# Substitutions in a nanobody against a SpoIIAA-like protein

The target is a SpoIIAA-like protein, or one domain of it, from Ekhidna lutea. The site combines a helical stretch, rich in isoleucine, with neighbouring loops that carry several acidic residues. The binder is a 121-residue nanobody, numbered sequentially rather than by an antibody scheme. All structures and binding outcomes here are predictions, with no measured affinities behind them.

Target sequence: MIQRNIVLPLINTAMNISYLGDQFYNHSNAFKTYKQENHPIISNSKSNDEKFSNGLDFKVIKDLDGNTFDTNKNLGICRINWNGVVDIEKAQQLVGLGGDYVEYNKYSKVILNQSGLLEFDSEATIWIKSFIKSRAKKLSDSVDKLALINAKSIKGIIFSNLIEGVIRLVMPKLKIKKFNNVEDAISWLI

Starting nanobody: EVQLVESGGGLVQPGGSLRLSCAASGRISSRDDLGWFRQAPGKGRELVASIEISRVSTYYPDSVEGRFTISRDNAKRMVYLQMNSLRAEDTAVYYCAAEARRDRRVPTLYWGQGTQVTVSS

Backbone model:
């Protein structure tokens, strides 16, 4: 399914990603729990809330310099995690991959994690806006809910505002909501 | 470290004007982005103006385009927001923000404590 030459993805899902994804627990994770009375979590072993919310249930499908596409098959969620400065190649590859998963693999819930986003290049921004407009009908037919994780950089916030505006204009029936963290987004999506 | 202090908020009638000021201390370089945000009761913070100093380019959302103007005075280390044709929906706490990108690994937004703007007839 994933190929280097997929430059015309079927679905355009762009995300505002702030930096450092997985920051829910900076100090980590350490949390709350140590010795929790709960059973050991199959996930990777720190505090309850972080292990539970950090999506050891998410499988990384593609990673381009910290920009990732990952999925939770059981919940039907696909997610793009933007990180740093995103060029047109990264935008096309990850957005294209998201489109394939929504259309062909029955993922109807989408997270655009913009928490690591510093900037989208102007070429990438132009391309994503055009892609959303050209694919609006297919995206509207396939996506049930879109969760946006708020960007934390000024240029990331500007990009997020532009993309949300285009999506609301051409897909007015799509359910869209913004969040400060992935846990709240997942709770809303399911 | 950057410290930001806002001033100039207050009560104004609809159609009036206010000029907010933000005094910056610490190191702010020509590569840093500056912005004004607002937060109305029960809502999240909203970017209402930004200026990219290195390119002298600005951004405004549609809700304030043509009414608000961001500017900077480098000599005085000040950032301003001129707000004209104010409306009741502009009522909010306004925050100055600076994004310091020293090494590009972690963007850090520095915030002031905010200044209240109330537009009321």
């Amino acid at each position: 399914m994933i190929q280097r030459n997929i430059v015309l993805p079927l679905i355009n899902t762009a995300m505002n990603i702030s930096y450092l994804g997985d920051q829910f627990y900076n100090h980590s994770n350490a949390f709350k729990t140590y010795k929790q009375e709960n059973h050991p979590i199959i996930s990777n072993s720190k505090s309850n809330d972080e292990k539970f919310s950090n999506g050891l249930d998410f499988k990384v499908i593609k990673d381009l310099d910290g920009n990732t596409f990952d999925t939770n098959k059981n919940l039907g969620i696909c997610r793009i995690n933007w990180n740093g400065v995103v060029d047109i190649e990264k935008a096309q590859q990850l957005v294209g991959l998201g489109g394939d998963y929504v259309e062909y693999n029955k993922y109807s819930k989408v997270i655009l994690n913009q928490s690591g986003l510093l900037e989208f290049d102007s070429e990438a921004t132009i391309w994503i806006k055009s892609f959303i407009k050209s694919r609006a009908k297919k995206l509207s037919d396939s996506v049930d809910k879109l969760a946006l994780i708020n960007a934390k950089s000024i240029k990331g916030i500007i990009f997020s505002n532009l993309i949300e505006g285009v999506i609301r204009l051409v897909m007015p029936k799509l359910k869209i909501k913004k969040f400060n963290n992935v846990e709240d987004a997942i709770s809303w999506l399911i | 470290e950057v410290q930001l202090v806002e001033s100039g908020g207050g009560l104004v009638q609809p159609g009036g004007s206010l000029r907010l000021s933000c005094a910056a201390s610490g190191r702010i370089s020509s590569r840093d982005d500056l912005g004004w945000f607002r937060q109305a009761p029960g809502k999240g913070r909203e970017l209402v103006a930004s200026i990219e100093i290195s390119r002298v380019s600005t951004y405004y959302p549609d809700s304030v385009e043509g009414r608000f103007t961001i500017s900077r005075d480098n000599a005085k280390r000040m950032v301003y927001l001129q707000m004209n044709s104010l409306r009741a929906e502009d009522t909010a706490v306004y925050y100055c923000a600076a994004e310091a990108r020293r090494d590009r690994r972690v963007p850090t937004l520095y915030w002031g404590q905010g200044t209240q703007v109330t537009v009321s007839s």

At the start, nanobody residues F37 and L47 lie against target I157, L109 against target I154, and Y59 against target I158. Nanobody D33 and E52 form salt bridges with target K155, while E99 and P107 in CDR3 meet target S153. Each step makes substitutions in the current lead, the best design so far, and is compared with it.

1. The R105G variant's predicted grip on the target is looser than before. Neither arginine nor glycine at this CDR3 position holds a lasting contact with the target, so the contacts do not explain the loss.

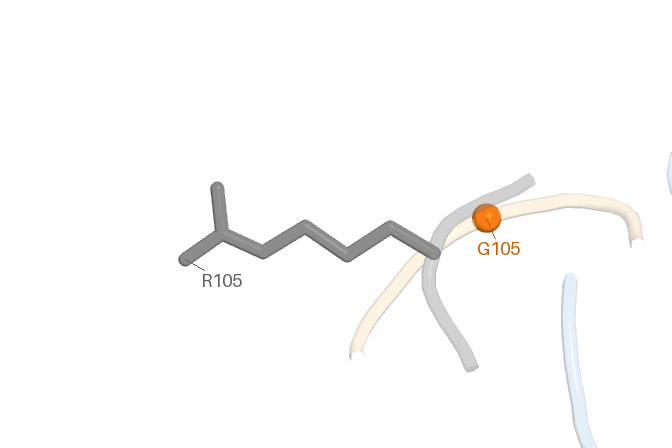
R105G, with no target residue near enough to draw; close-ups show the old side chain in gray, the new in orange and target residues in blue. Dashes in these pictures mark polar contacts in a single prediction; a bond that most other predictions lack is treated as absent in the text.

2. The G35L+P107S variant is expected to bind more weakly than the current lead. In CDR1, G35 only grazes target I154, whereas leucine rests against target I158. In CDR3, proline's contacts with target L118 and S153 give way to hydrogen bonds from serine to target E119 and K155. The nanobody sits differently, so these new contacts belong to another arrangement and do not simply add to the old.

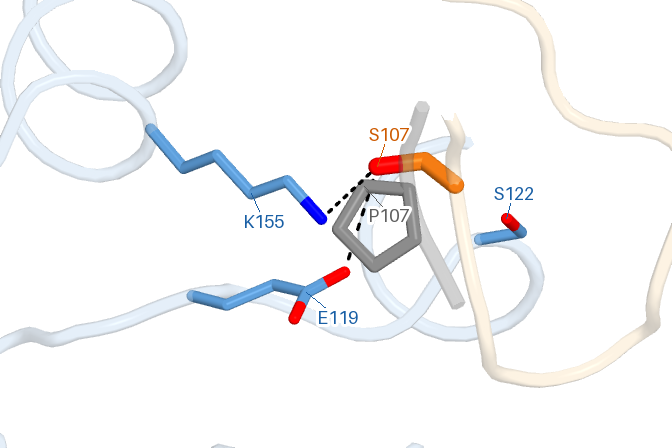
P107S with target E119, S122 and K155, the old binder overlaid on the new pose.

3. Following D33W+R105V, predicted binding is greatly reduced. Tryptophan in CDR1 covers target I154, K155 and I158 but cannot keep the aspartate's salt bridge to K155. Position 105 still has no lasting contact, and nanobody R101 gains a salt bridge to target E119. Losing the charge partner for K155 is a plausible cost, although R105V may contribute.

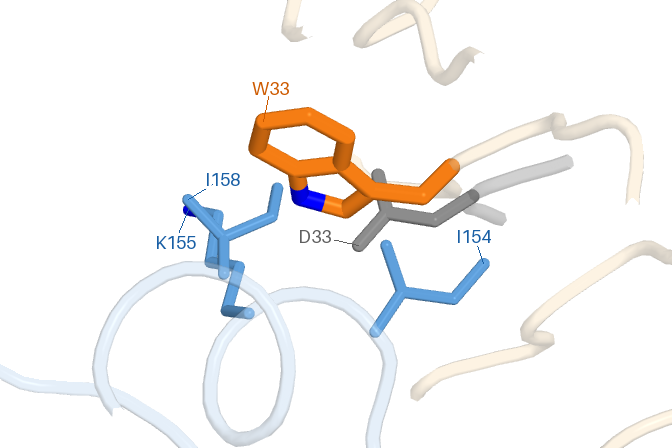
D33W with target I154, K155 and I158.

4. With L34N, the modelled grip loosens. Both side chains at this CDR1 position only brush target I154, yet the nanobody moves. Its D33 loses both I154 and the salt bridge to target K155, while its R55 pairs with target E119. Leucine may help hold the loop that positions D33.

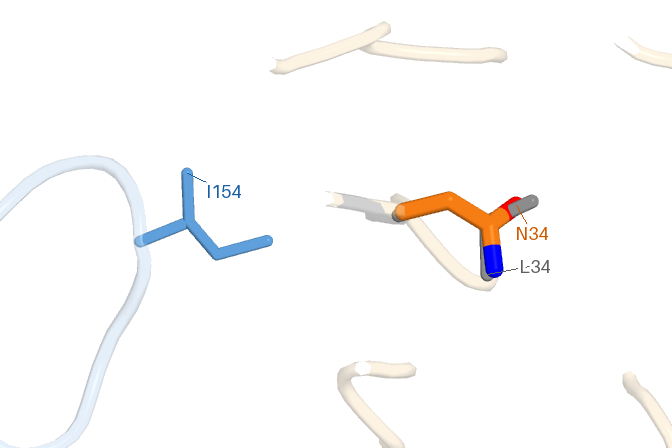
L34N with target I154, the old binder overlaid on the new pose.

5. The Y59A variant will presumably bind far more weakly than the current lead. This CDR2 tyrosine lies against target I158 and hydrogen-bonds to target N161. Alanine has neither the reach nor the polar group, and the variant cannot be placed reliably on the target. As the only substitution here, it points to Y59 as an anchor.

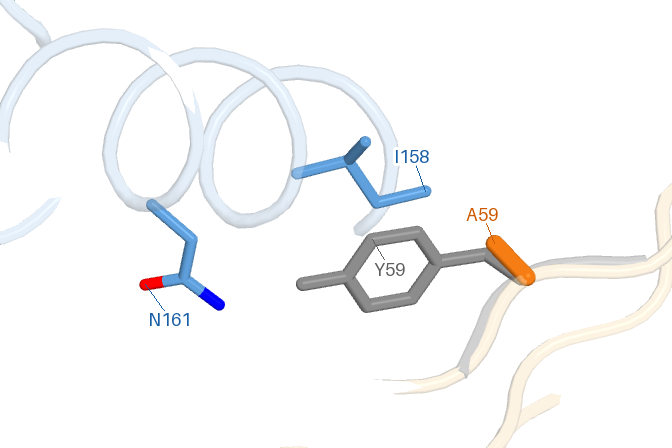
Y59A with target I158 and N161, the variant overlaid on the earlier pose.

6. After D33S+Y59G, computed binding falls sharply. The pair removes the charge facing target K155 and the tyrosine that meets target I158 and N161. Again no trustworthy arrangement emerges. Losing tyrosine could suffice, so the separate cost of D33S is unknown.

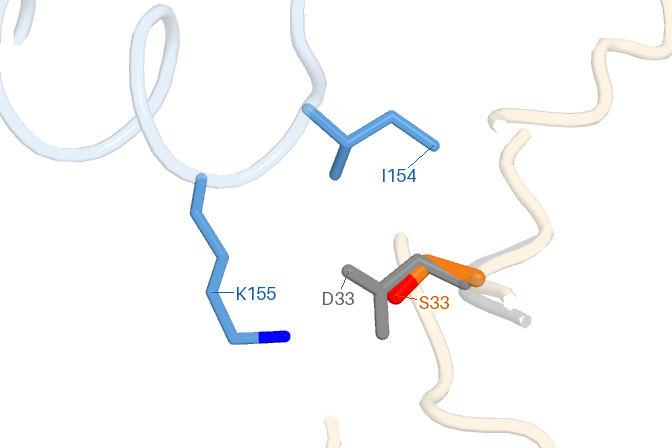
D33S with target I154 and K155, the variant overlaid on the earlier pose.

7. The Y59F+V106I variant's predicted hold is much looser. Phenylalanine keeps the contact with target I158 but lacks the hydroxyl for target N161. Position 106 in CDR3 stays off the target. The nanobody shifts, its D33 leaving target I154 and its L47 leaving target I157. The hydroxyl may help fix the orientation, though V106I is not tested separately.

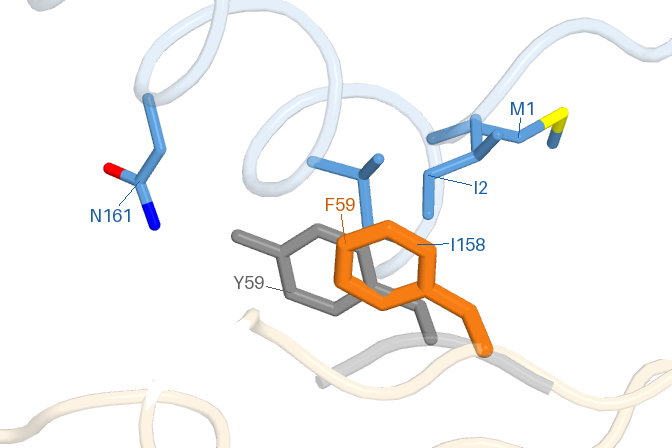
Y59F with target M1, I2, I158 and N161.

8. The L109M variant is expected to bind more strongly than the current lead, and replaces it. Methionine in CDR3 lies against target I154, as leucine does. Nanobody F37, in the framework, now reaches I154 too, and nanobody R101 forms a salt bridge with target E119. The unbranched, flexible side chain may let the surfaces settle together while keeping the patch hydrophobic.

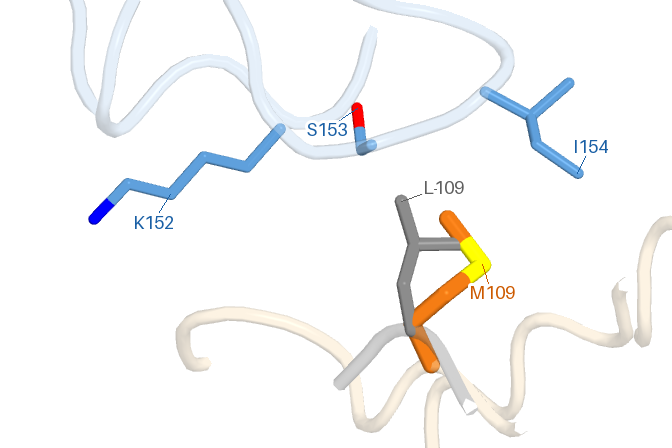
L109M with target K152, S153 and I154.

9. Following L34M+P107I, predicted binding is reduced. Methionine skims target I154 and isoleucine meets target L118, much like the residues they replace. The nanobody shifts, and its R101 moves away from the like charge of target K155, which should if anything help. The contacts offer no clear reason for the decline.

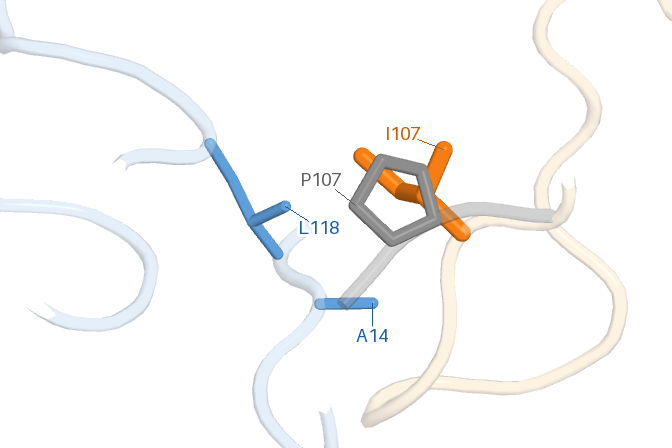
P107I with target A14 and L118, the old binder overlaid on the new pose.

10. With Y59V+P107G, the modelled grip is far looser. Valine still touches target I158 but cannot hydrogen-bond to target N161, and glycine nearly loses target L118. In the shifted complex, nanobody R104 gains a contact with target V85. Either substitution could be costly, but the result fits a need for more than hydrophobic contact at position 59.

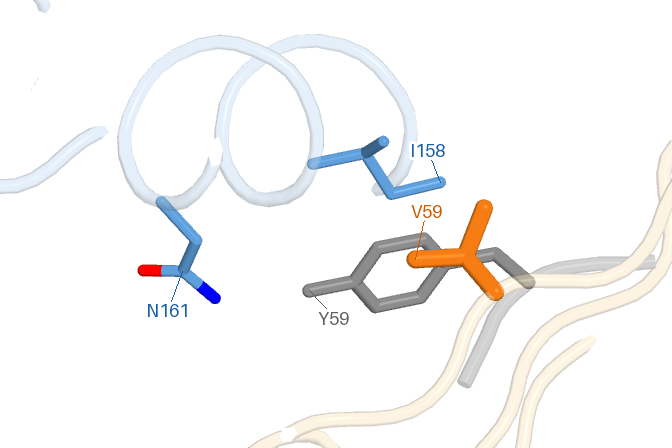
Y59V with target I158 and N161.

11. The Y59I+R105Y variant will presumably bind much more weakly than the current lead. No dependable complex is obtained, so new contacts cannot be read. R105 has no lasting contact to lose, which makes the missing tyrosine at target I158 and N161 the likelier cause.

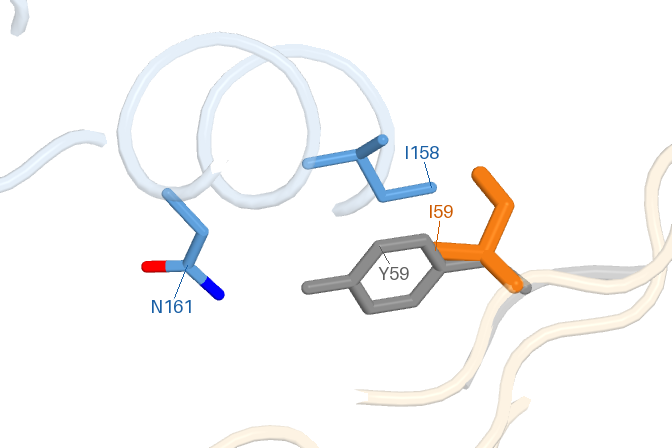
Y59I with target I158 and N161, the variant overlaid on the earlier pose.

12. After R101Y, computed binding declines. This CDR3 arginine forms a salt bridge with target E119 while lying near the positive target K155. Tyrosine removes that repulsion but offers E119 only a hydrogen bond, and the nanobody shifts. The charge pair appears to be worth more than the repulsion costs.

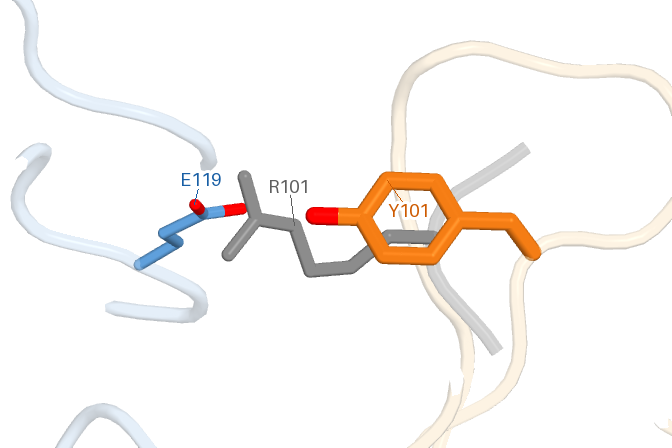
R101Y with target E119, the old binder overlaid on the new pose.

13. The L34T+S50Y variant's predicted grip is much looser than before. Threonine loses leucine's faint contact with target I154. In CDR2, S50 just brushes target I154 and I158, whereas tyrosine presses against both and against K155. The nanobody moves, its D33 losing I154 and the K155 salt bridge, and its Y59 losing the bond to target N161. The bulky ring may crowd out these interactions, but L34N alone also displaces D33, so L34T may share the cost.

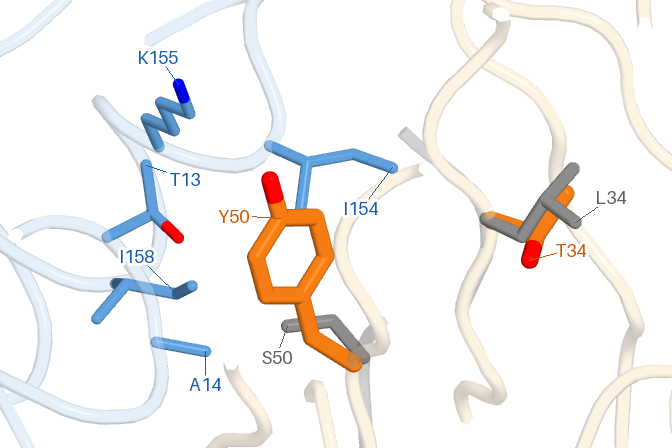
S50Y and L34T with target T13, A14, I154, K155 and I158, the old binder overlaid on the new pose.

14. The E52S+P107I variant is expected to bind less well than the current lead. Serine in CDR2 gives up the glutamate's salt bridge to target K155, isoleucine keeps the contact with target L118, and the complex shifts. The lost charge is a likely factor, although P107I also appears in the unfavorable step 9.

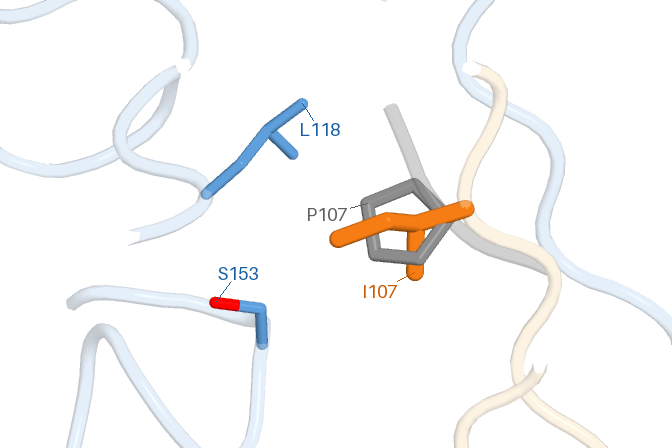
P107I with target L118 and S153, the old binder overlaid on the new pose.

15. Following P107S+T108I, predicted binding is enhanced, and the variant becomes the current lead. Serine stays against target L118, and neither residue at position 108 engages the target steadily. As the nanobody shifts, its E99 loses side-on contact with target I154 but hydrogen-bonds to target S153. Its R101 reaches target L118 and moves clear of K155, and its R104 makes a backbone-to-backbone hydrogen bond with target V85. The pair probably reshapes CDR3, but neither substitution can be credited alone; P107S accompanies a loss in step 2.

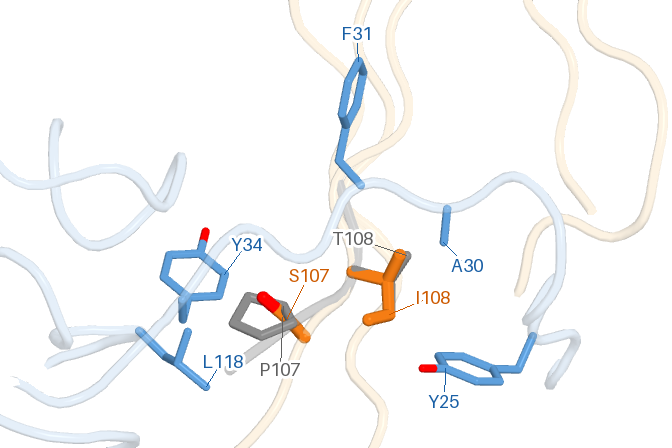
P107S and T108I with target Y25, A30, F31, Y34 and L118, the old binder overlaid on the new pose.

The best design overall carries P107S+T108I+L109M and is predicted to bind far better than the start. In its confidently modelled interface, nanobody R104 and R105 also form salt bridges with target D121 and D65, respectively.

Final nanobody: EVQLVESGGGLVQPGGSLRLSCAASGRISSRDDLGWFRQAPGKGRELVASIEISRVSTYYPDSVEGRFTISRDNAKRMVYLQMNSLRAEDTAVYYCAAEARRDRRVSIMYWGQGTQVTVSS

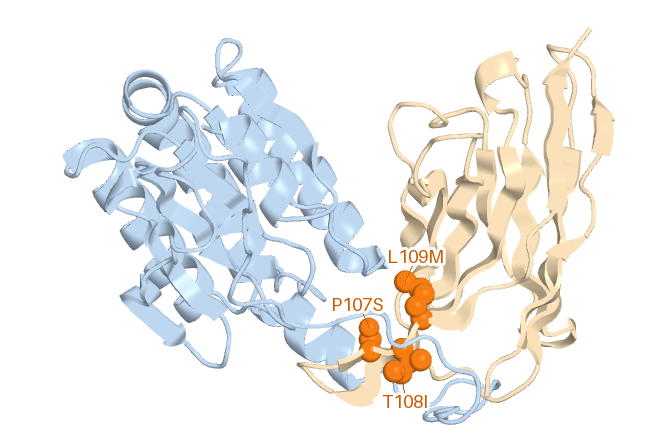
The final complex, with the target in pale blue, the binder in pale orange and side chains that differ from the start as orange spheres.

Against this target, the predictions favor hydrophobic cover for the helix isoleucines, supplied by nanobody F37, L47 and M109, and a tyrosine at nanobody position 59 that serves both target I158 and N161. They favor acidic nanobody residues at 33 and 52 facing target K155, with E99 hydrogen-bonding around target S153. In CDR3 they favor arginines at 101, 104 and 105 facing the target's acidic loops, and S107 together with I108. They argue against replacing nanobody Y59 or L34, giving up salt bridges, or adding bulk at positions 33, 35 and 50, although much of that evidence comes from paired substitutions.